The target was small ribosomal subunit protein bS16 from Marinomonas sp.: MVTIRLSRGGSKKRPFYHLNVADSRRARDGRYIERLGFFNPVARGQEERLRIDLDRVNHWVSQGAQLSDRAAQLVKDASKNA

The starting binder was a 126-residue nanobody: QVQLQESGGGLVQAGGSLRLSCAASGRTDSIAAMGWYRQAPGKEREFVATIFIGGLTDYADSVKGRFTISRDNAKNTVYLQMNSLKPEDTAVYYCAATDDAEAFLYSDPIKYMQYWGQGTQVTVSS

Folding the sequences together gives this model.
């Protein structure tokens, strides 16, 4: 099953989250099919807080990919600013 | 390392409102999530709401649209605004916090909660 979900990056005090397309049957750390964007909850100044390639999200969803709850929330937020 | 103190509980009539506060002190600079849980007599502790670093929030279905969680980062304080209260909201409300950023991946991150307050009683009379 192909999913659109987040993986954690960054450091303890500066977490950073990547939005990825992954095959849930190959649950290996860092492995993904396609990177769709990121969420930086601690973005400062001119740093970009949220970037998601909505066209690619829509493509994968049309192919049957499932969004995790958090991914769906962030996709919705990114759609409001598109 | 982190101490949590709840306040704002009390007795209120059905349909009324209360605002709970949870003040964090100690090593607060790495808190990744704070949330509210509640426990009625004879029941298990139940998820109410979480607010994460960066401002995203999640709520239990039973409180959506009635409760709002918010945070004042300058004061290290989290609030729970509770509107349209019902007798079934009667419980001890506990504040919880974690410094583990993996909590962000879950709507109810109770498994990651490391710090807990002593609770504040909310009683909603009919």
């Amino acid at each position: 099953m192909v999913t659109i979900r987040l993986s954690r990056g960054g450091s303890k005090k500066r977490p950073f989250y990547h939005l990825n397309v992954a095959d849930s049957r190959r649950a290996r750390d860092g492995r993904y099919i396609e990177r769709l964007g990121f969420f930086n909850p601690v973005a400062r100044g001119q740093e970009e807080r949220l970037r998601i390639d909505l066209d690619r999200v829509n493509h994968w969803v049309s192919q049957g990919a499932q969004l995790s709850d958090r991914a769906a929330q962030l996709v919705k937020d990114a759609s409001k600013n598109a | 390392q982190v101490q949590l103190q709840e306040s704002g509980g009390g007795l209120v009539q059905a349909g009324g409102s209360l605002r709970l506060s949870c003040a964090a002190s100690g090593r607060t600079d790495s808190i990744a999530a704070m949330g509210w849980y509640r426990q009625a007599p004879g029941k298990e502790r139940e998820f109410v709401a979480t607010i994460f670093i960066g401002g995203l929030t999640d709520y239990a279905d039973s409180v959506k649209g009635r409760f709002t969680i918010s945070r004042d980062n300058a004061k290290n304080t989290v609030y729970l605004q509770m509107n349209s209260l019902k007798p079934e909201d009667t419980a001890v409300y506990y504040c919880a916090a974690t410094d583990d950023a993996e909590a962000f991946l879950y709507s109810d991150p109770i498994k990651y909660m490391q710090y807990w307050g002593q609770g504040t009683q909310v009683t909603v009379s009919s």

The site combined exposed hydrophobic side chains with several positive charges. From the binder's CDR3, F104 lay against target L6, Y17, F39 and R70, while from CDR2, I53 rested on target P15, P41 and V42. Binder D58 formed a salt bridge with target R70, and binder D29 in CDR1 formed another with target K13. Numbering is sequential along each chain and follows no antibody scheme.

All structures and binding outcomes here were computed, and none was measured. Each candidate was made from the running best, initially the starting binder, and compared with it.

When G to F at position 54 was introduced, the predicted complex was weaker. This CDR2 glycine had made a backbone hydrogen bond to target R49. The ring lay against target F39 and P41 instead, but binder I53 lost target P41 and V42, and binder D29 lost its salt bridge. The added bulk seemed to displace existing contacts.

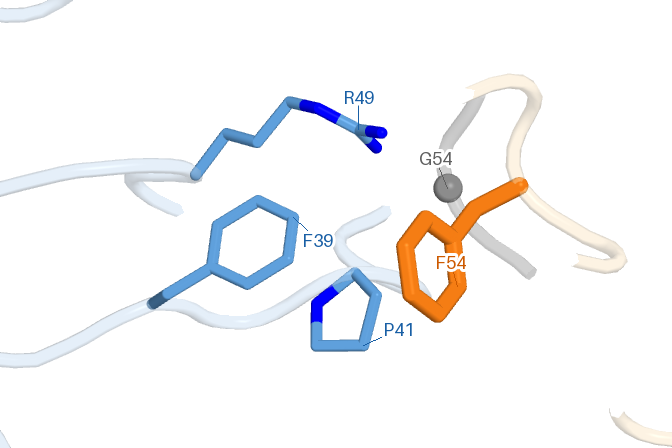
G to F at position 54, with the old residue in gray, the new in orange, and target F39, P41 and R49 in blue. Throughout, dashed lines are the polar contacts of just the one model drawn; the description keeps to bonds found in a majority of the models.

With Q to N at position 114, the binder was expected to bind about as tightly. Neither amide made a lasting contact from this CDR3 position, and the running best kept Q114.

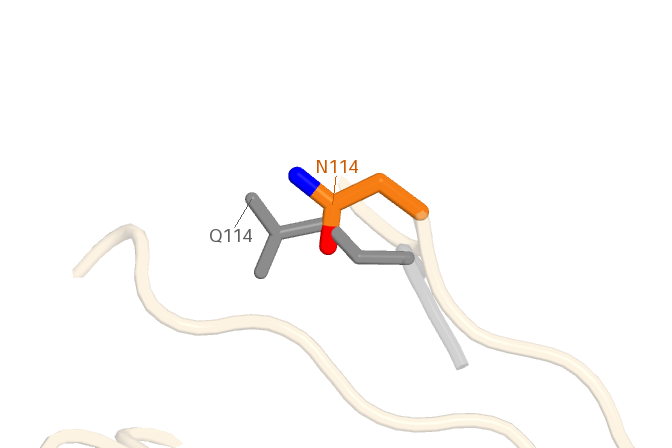
Q to N at position 114, with no target residue close enough to draw.

Under F to Y at position 104, modelled binding was worse. Tyrosine touched the same four target residues and kept the backbone hydrogen bond to target R70, so the contacts did not explain the loss. A hydroxyl may have been costly to bury in this largely hydrophobic patch.

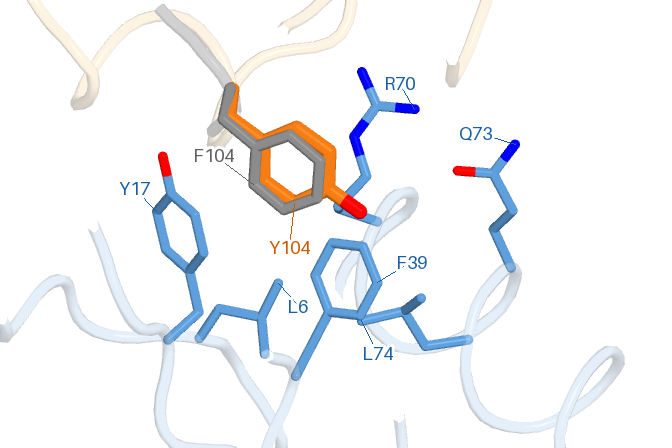
F to Y at position 104, with target L6, Y17, F39 and R70.

The G to T change at position 54 hurt predicted binding badly. Glycine had hydrogen-bonded to target R49, whereas this candidate could not be placed reliably on the target at all. Threonine branches next to the backbone and may have restricted a shape that glycine allowed.

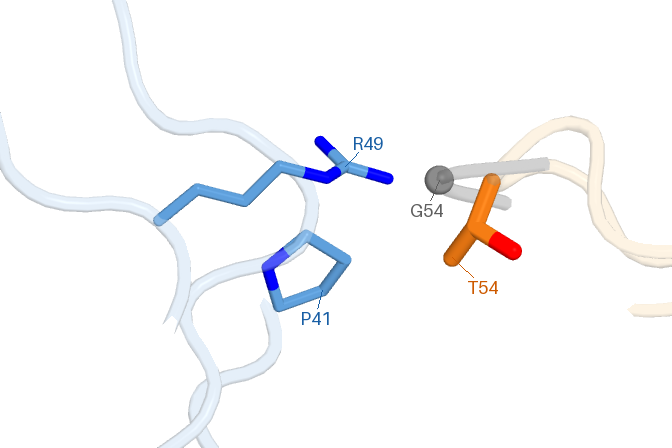
G to T at position 54, with target P41 and R49.

What A to E at position 101 did to computed binding was weaken it. This CDR3 alanine had sat against target R8 and P15. Glutamate gained a salt bridge and a backbone hydrogen bond with target R8 and touched target K12, but left P15, while binder I53 lost target V42. The new charge pair apparently did not repay the disturbed packing.

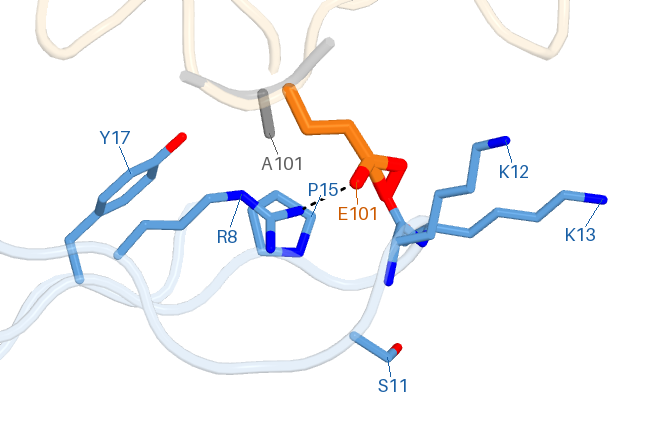
A to E at position 101, with target R8, K12, P15 and Y17.

The candidate with L to Q at position 105 was predicted to bind better, and it became the running best. Leucine had touched only target Y17. Glutamine lay against target R5 and S68 and hydrogen-bonded to S68 and the backbone of target L6, while its own backbone bonded to that of target R70. An amide can both donate and accept hydrogen bonds, which probably suited these polar groups.

The binder also shifted. Its D29 switched from target K13 to K12, its L56 reached target R70, its D100 paired with target R28, and its I53 left target P41 and V42.

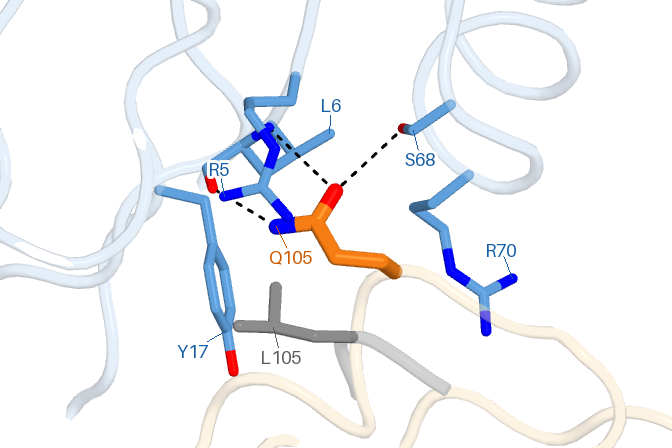
L to Q at position 105, with target R5, L6, Y17, S68 and R70.

When G to L at position 54 was introduced, the modelled complex was much weaker. In the shifted arrangement glycine only grazed target P15, P41 and V42. Leucine gave no dependable structure of the complex, suggesting that this small gap was not a pocket to fill.

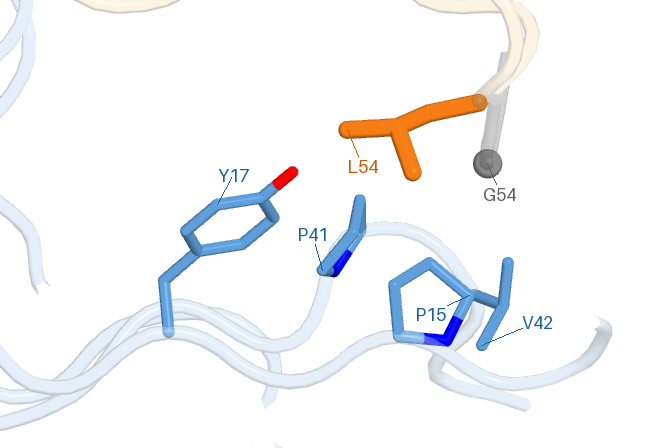
G to L at position 54, with target P15, Y17, P41 and V42.

With S to H at position 107, the binder was expected to bind more tightly. Serine in this CDR3 position had only brushed target D69 and R70. Histidine lay against D69 and made a backbone hydrogen bond to it, plausibly extending the loop's hold on that target helix. H107 joined Q105 in the running best.

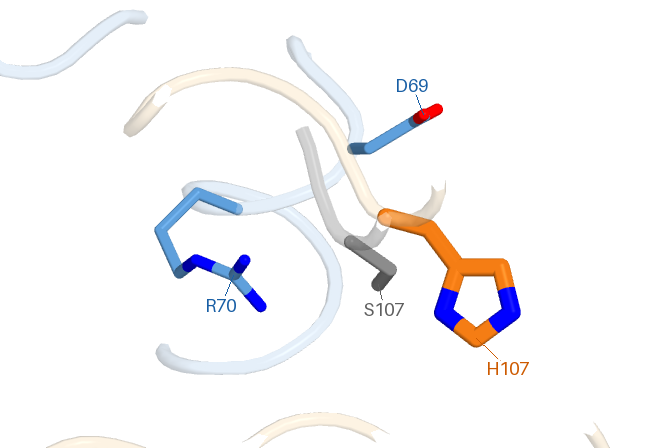
S to H at position 107, with target D69 and R70.

Under Q back to L at position 105, predicted binding was worse. Leucine touched target L6 and Y17 but made none of glutamine's hydrogen bonds. The binder moved and recovered some starting contacts, while its E102 lost a salt bridge to target R5 and its H107 lost the bond to target D69. Glutamine thus still mattered with H107 present.

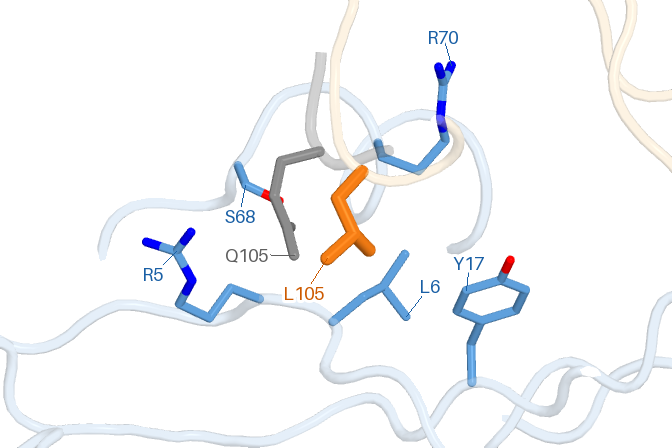
Q to L at position 105, with target R5, L6, Y17, S68 and R70.

The F to I change at position 104 was roughly neutral for computed binding. Isoleucine kept the contact with target Y17 and the backbone bond to target R70 but gave up the ring's other packing. Taken with the tyrosine result, this suggested that being nonpolar mattered more here than being aromatic. F104 stayed.

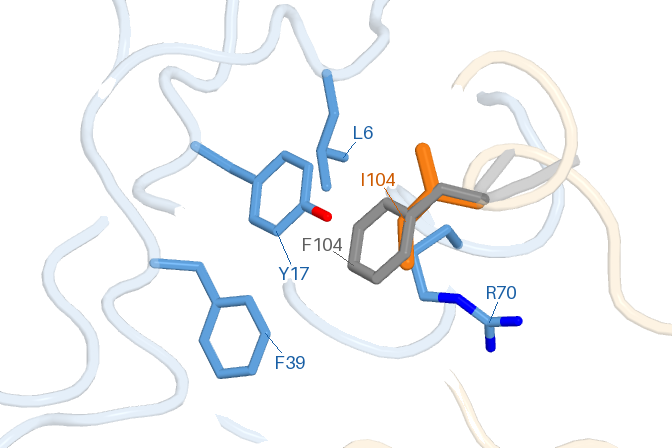
F to I at position 104, with target L6, Y17, F39 and R70.

What I to W at position 53 did to predicted binding was weaken it greatly. By now isoleucine made only glancing contact with target R8, K12, P15 and Y17, yet tryptophan left the binder without a trustworthy placement. Its large ring may not have fitted.

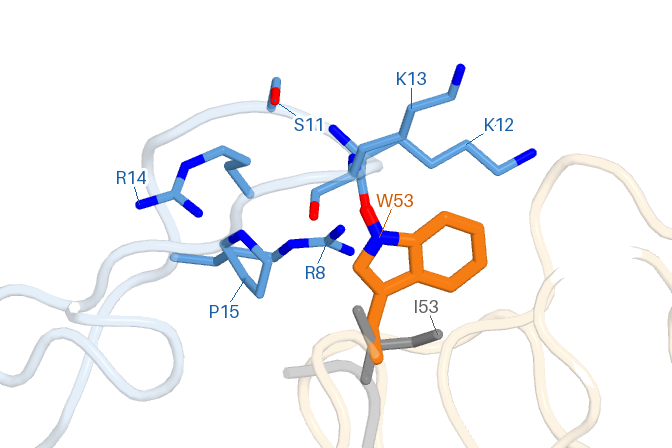
I to W at position 53, with target R8, K12, K13 and P15.

The candidate with Q to D at position 105 was predicted to bind far worse, and its position on the target was uncertain. Glutamine had hydrogen-bonded to target S68 and the L6 backbone. Aspartate's side chain is shorter, charged and unable to donate a hydrogen bond, so it probably could not reproduce that arrangement.

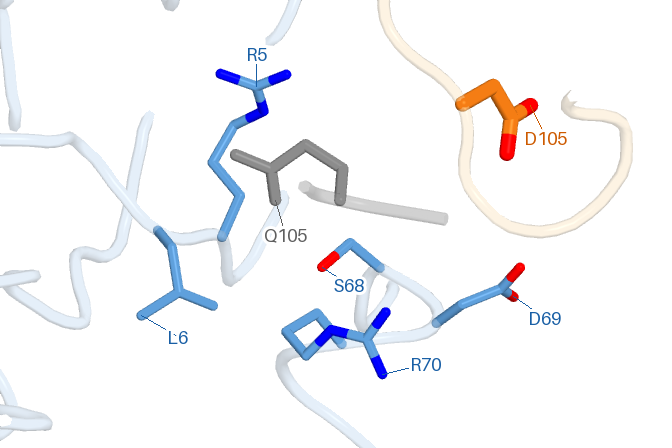
Q to D at position 105, laid onto the earlier design's pose, with target R5, L6, S68, D69 and R70.

When I to R at position 53 was introduced, the computed complex was far weaker, and no reliable binding mode emerged. Arginine would have brought positive charge near target R8 and K12, although size alone could account for both this result and tryptophan's.

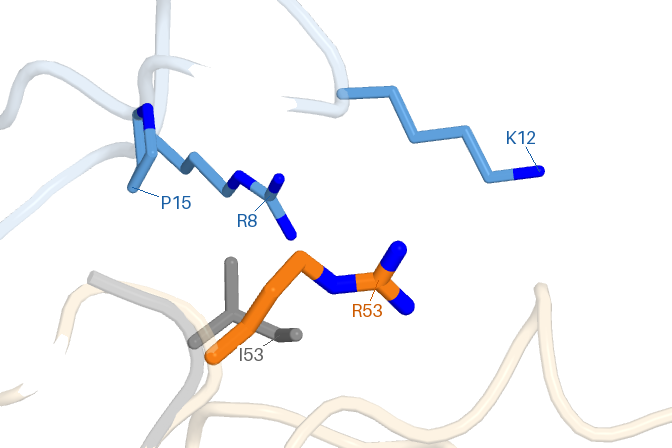
I to R at position 53, laid onto the earlier design's pose, with target R8, K12 and P15.

With G to L at position 54, now alongside H107, the binder was expected to bind much less tightly. Glycine's light touch on target P15, P41 and V42 again gave way to an uncertain placement. The gain in CDR3 had not made leucine tolerable in CDR2.

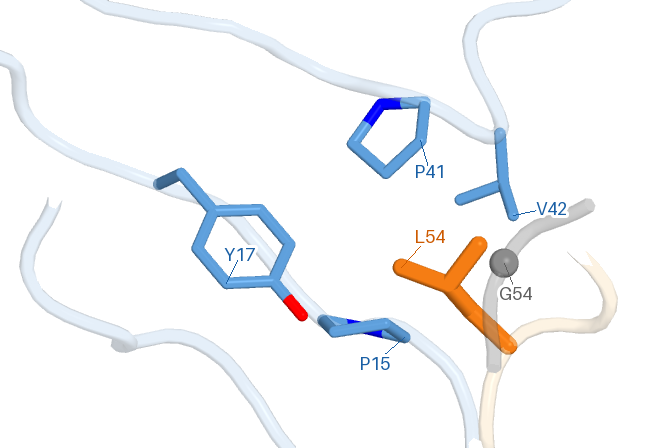
G to L at position 54, with target P15, Y17, P41 and V42.

Under Y to F at position 106, modelled binding was far worse. Both residues made a backbone hydrogen bond to target R70, although the binder shifted once the hydroxyl was gone. The contacts left the penalty unexplained, but the hydroxyl may have helped shape CDR3.

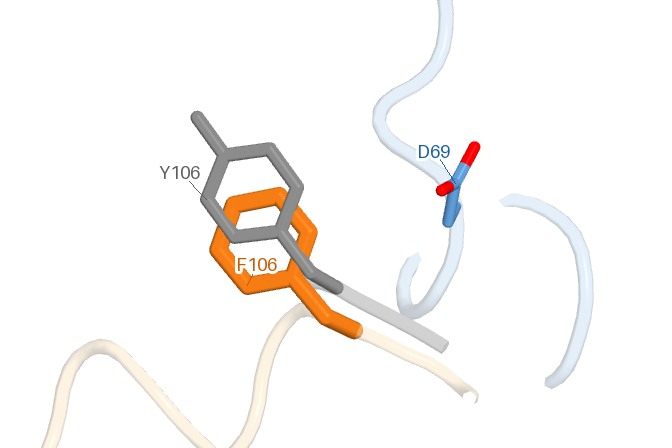
Y to F at position 106, with target D69.

The D to Q change at position 100 hurt predicted binding severely. D100 no longer held a steady target contact in the running best, and glutamine made none either, though binder L56 lost target F39. That hardly explained so large a drop. Aspartate may have supported the loop or offered useful charge near target R28.

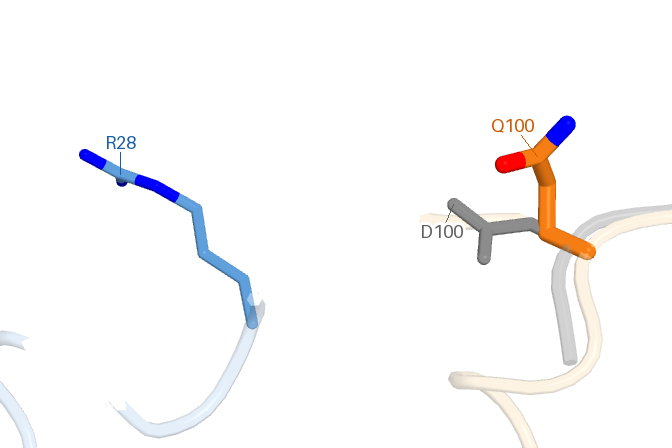
D to Q at position 100, with target R28.

What E to Y at position 102 did to computed binding was weaken it sharply. This CDR3 glutamate had formed salt bridges with target R5 and R28. A neutral ring cannot replace those charge pairs, which was probably why no convincing complex emerged.

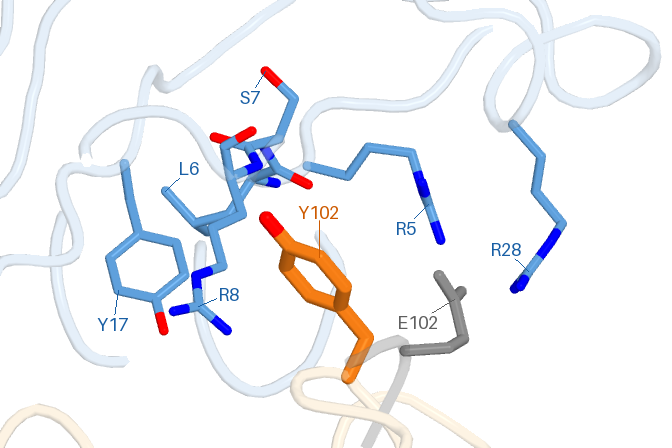
E to Y at position 102, laid onto the earlier design's pose, with target R5, R8, Y17 and R28.

The candidate with D to E at position 29 was predicted to bind about equally well. Aspartate's salt bridge to target K12 disappeared and glutamate found no stable partner, suggesting that this CDR1 contact contributed little. D29 was retained.

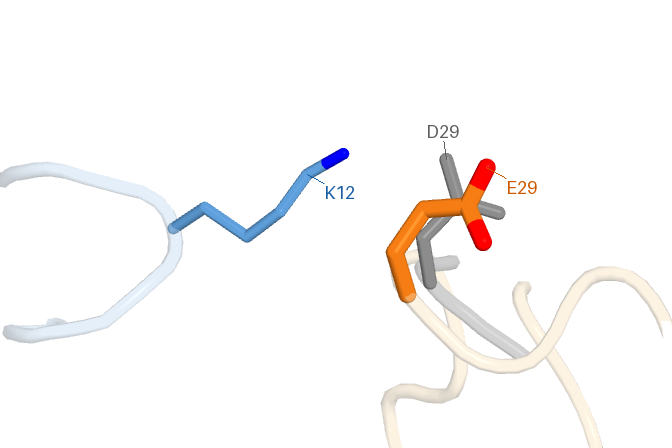
D to E at position 29, with target K12.

When G to M at position 54 was introduced, the predicted complex was weaker. Methionine lay against target P15, Y17 and P41, where glycine had made little contact, and binder A101 and Q105 gained packing with target R8 and S68, respectively. However, binder L56 lost target R70, and Q105 lost its backbone bond to target D69. Even a flexible side chain here seemed to disturb the fit elsewhere.

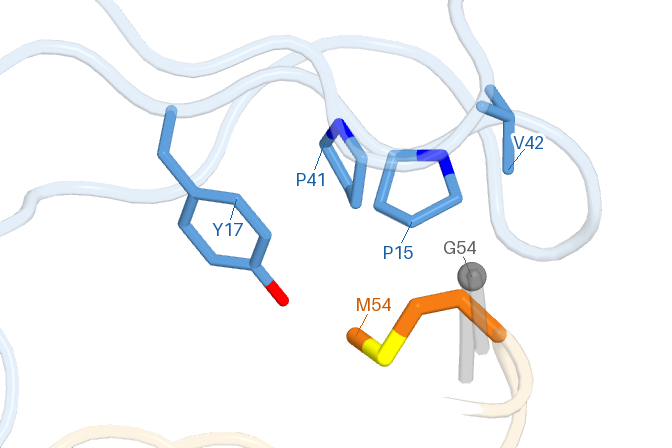
G to M at position 54, with target P15, Y17, P41 and V42.

The best design overall carried two mutations, L to Q at position 105 and S to H at position 107. It was predicted to bind far better than the start, with a confidently modelled interface.

Its sequence was: QVQLQESGGGLVQAGGSLRLSCAASGRTDSIAAMGWYRQAPGKEREFVATIFIGGLTDYADSVKGRFTISRDNAKNTVYLQMNSLKPEDTAVYYCAATDDAEAFQYHDPIKYMQYWGQGTQVTVSS

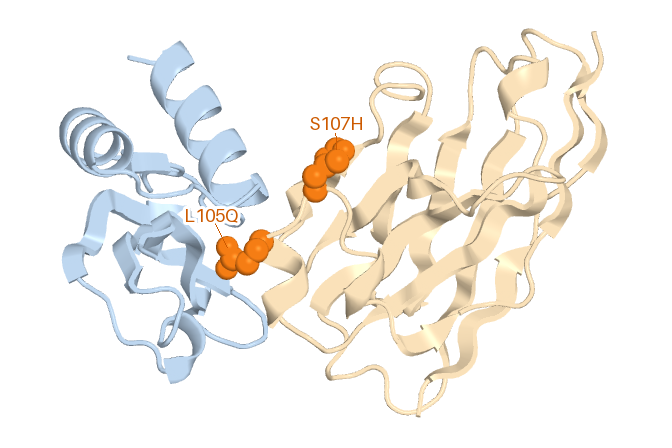
The whole final complex, with the target in pale blue, the binder in pale orange, and binder Q105 and H107 as orange spheres.

The predictions favored an interface carried by CDR3. They called for an acidic side chain at binder position 102 to meet target R5 and R28, and a nonpolar one, F or I, at 104 against target Y17. Glutamine was preferred at 105 for hydrogen bonds to target L6 and S68, and histidine at 107 against target D69. Binder D100 and Y106 were also worth keeping, for reasons their contacts did not reveal. In CDR2, L56 lay on target F39 and R70 and binder D58 paired with that arginine, though neither was tested by mutation.

The predictions disfavored every replacement tried for binder G54, larger residues at 53, glutamate at 101, tyrosine at 102 or 104, and leucine or aspartate at 105. Conservative mutations at 29 and 114 made little difference. Overall, they favored keeping positions 53 and 54 compact and giving CDR3 well-matched polar contacts along target R5, L6 and S68 to R70.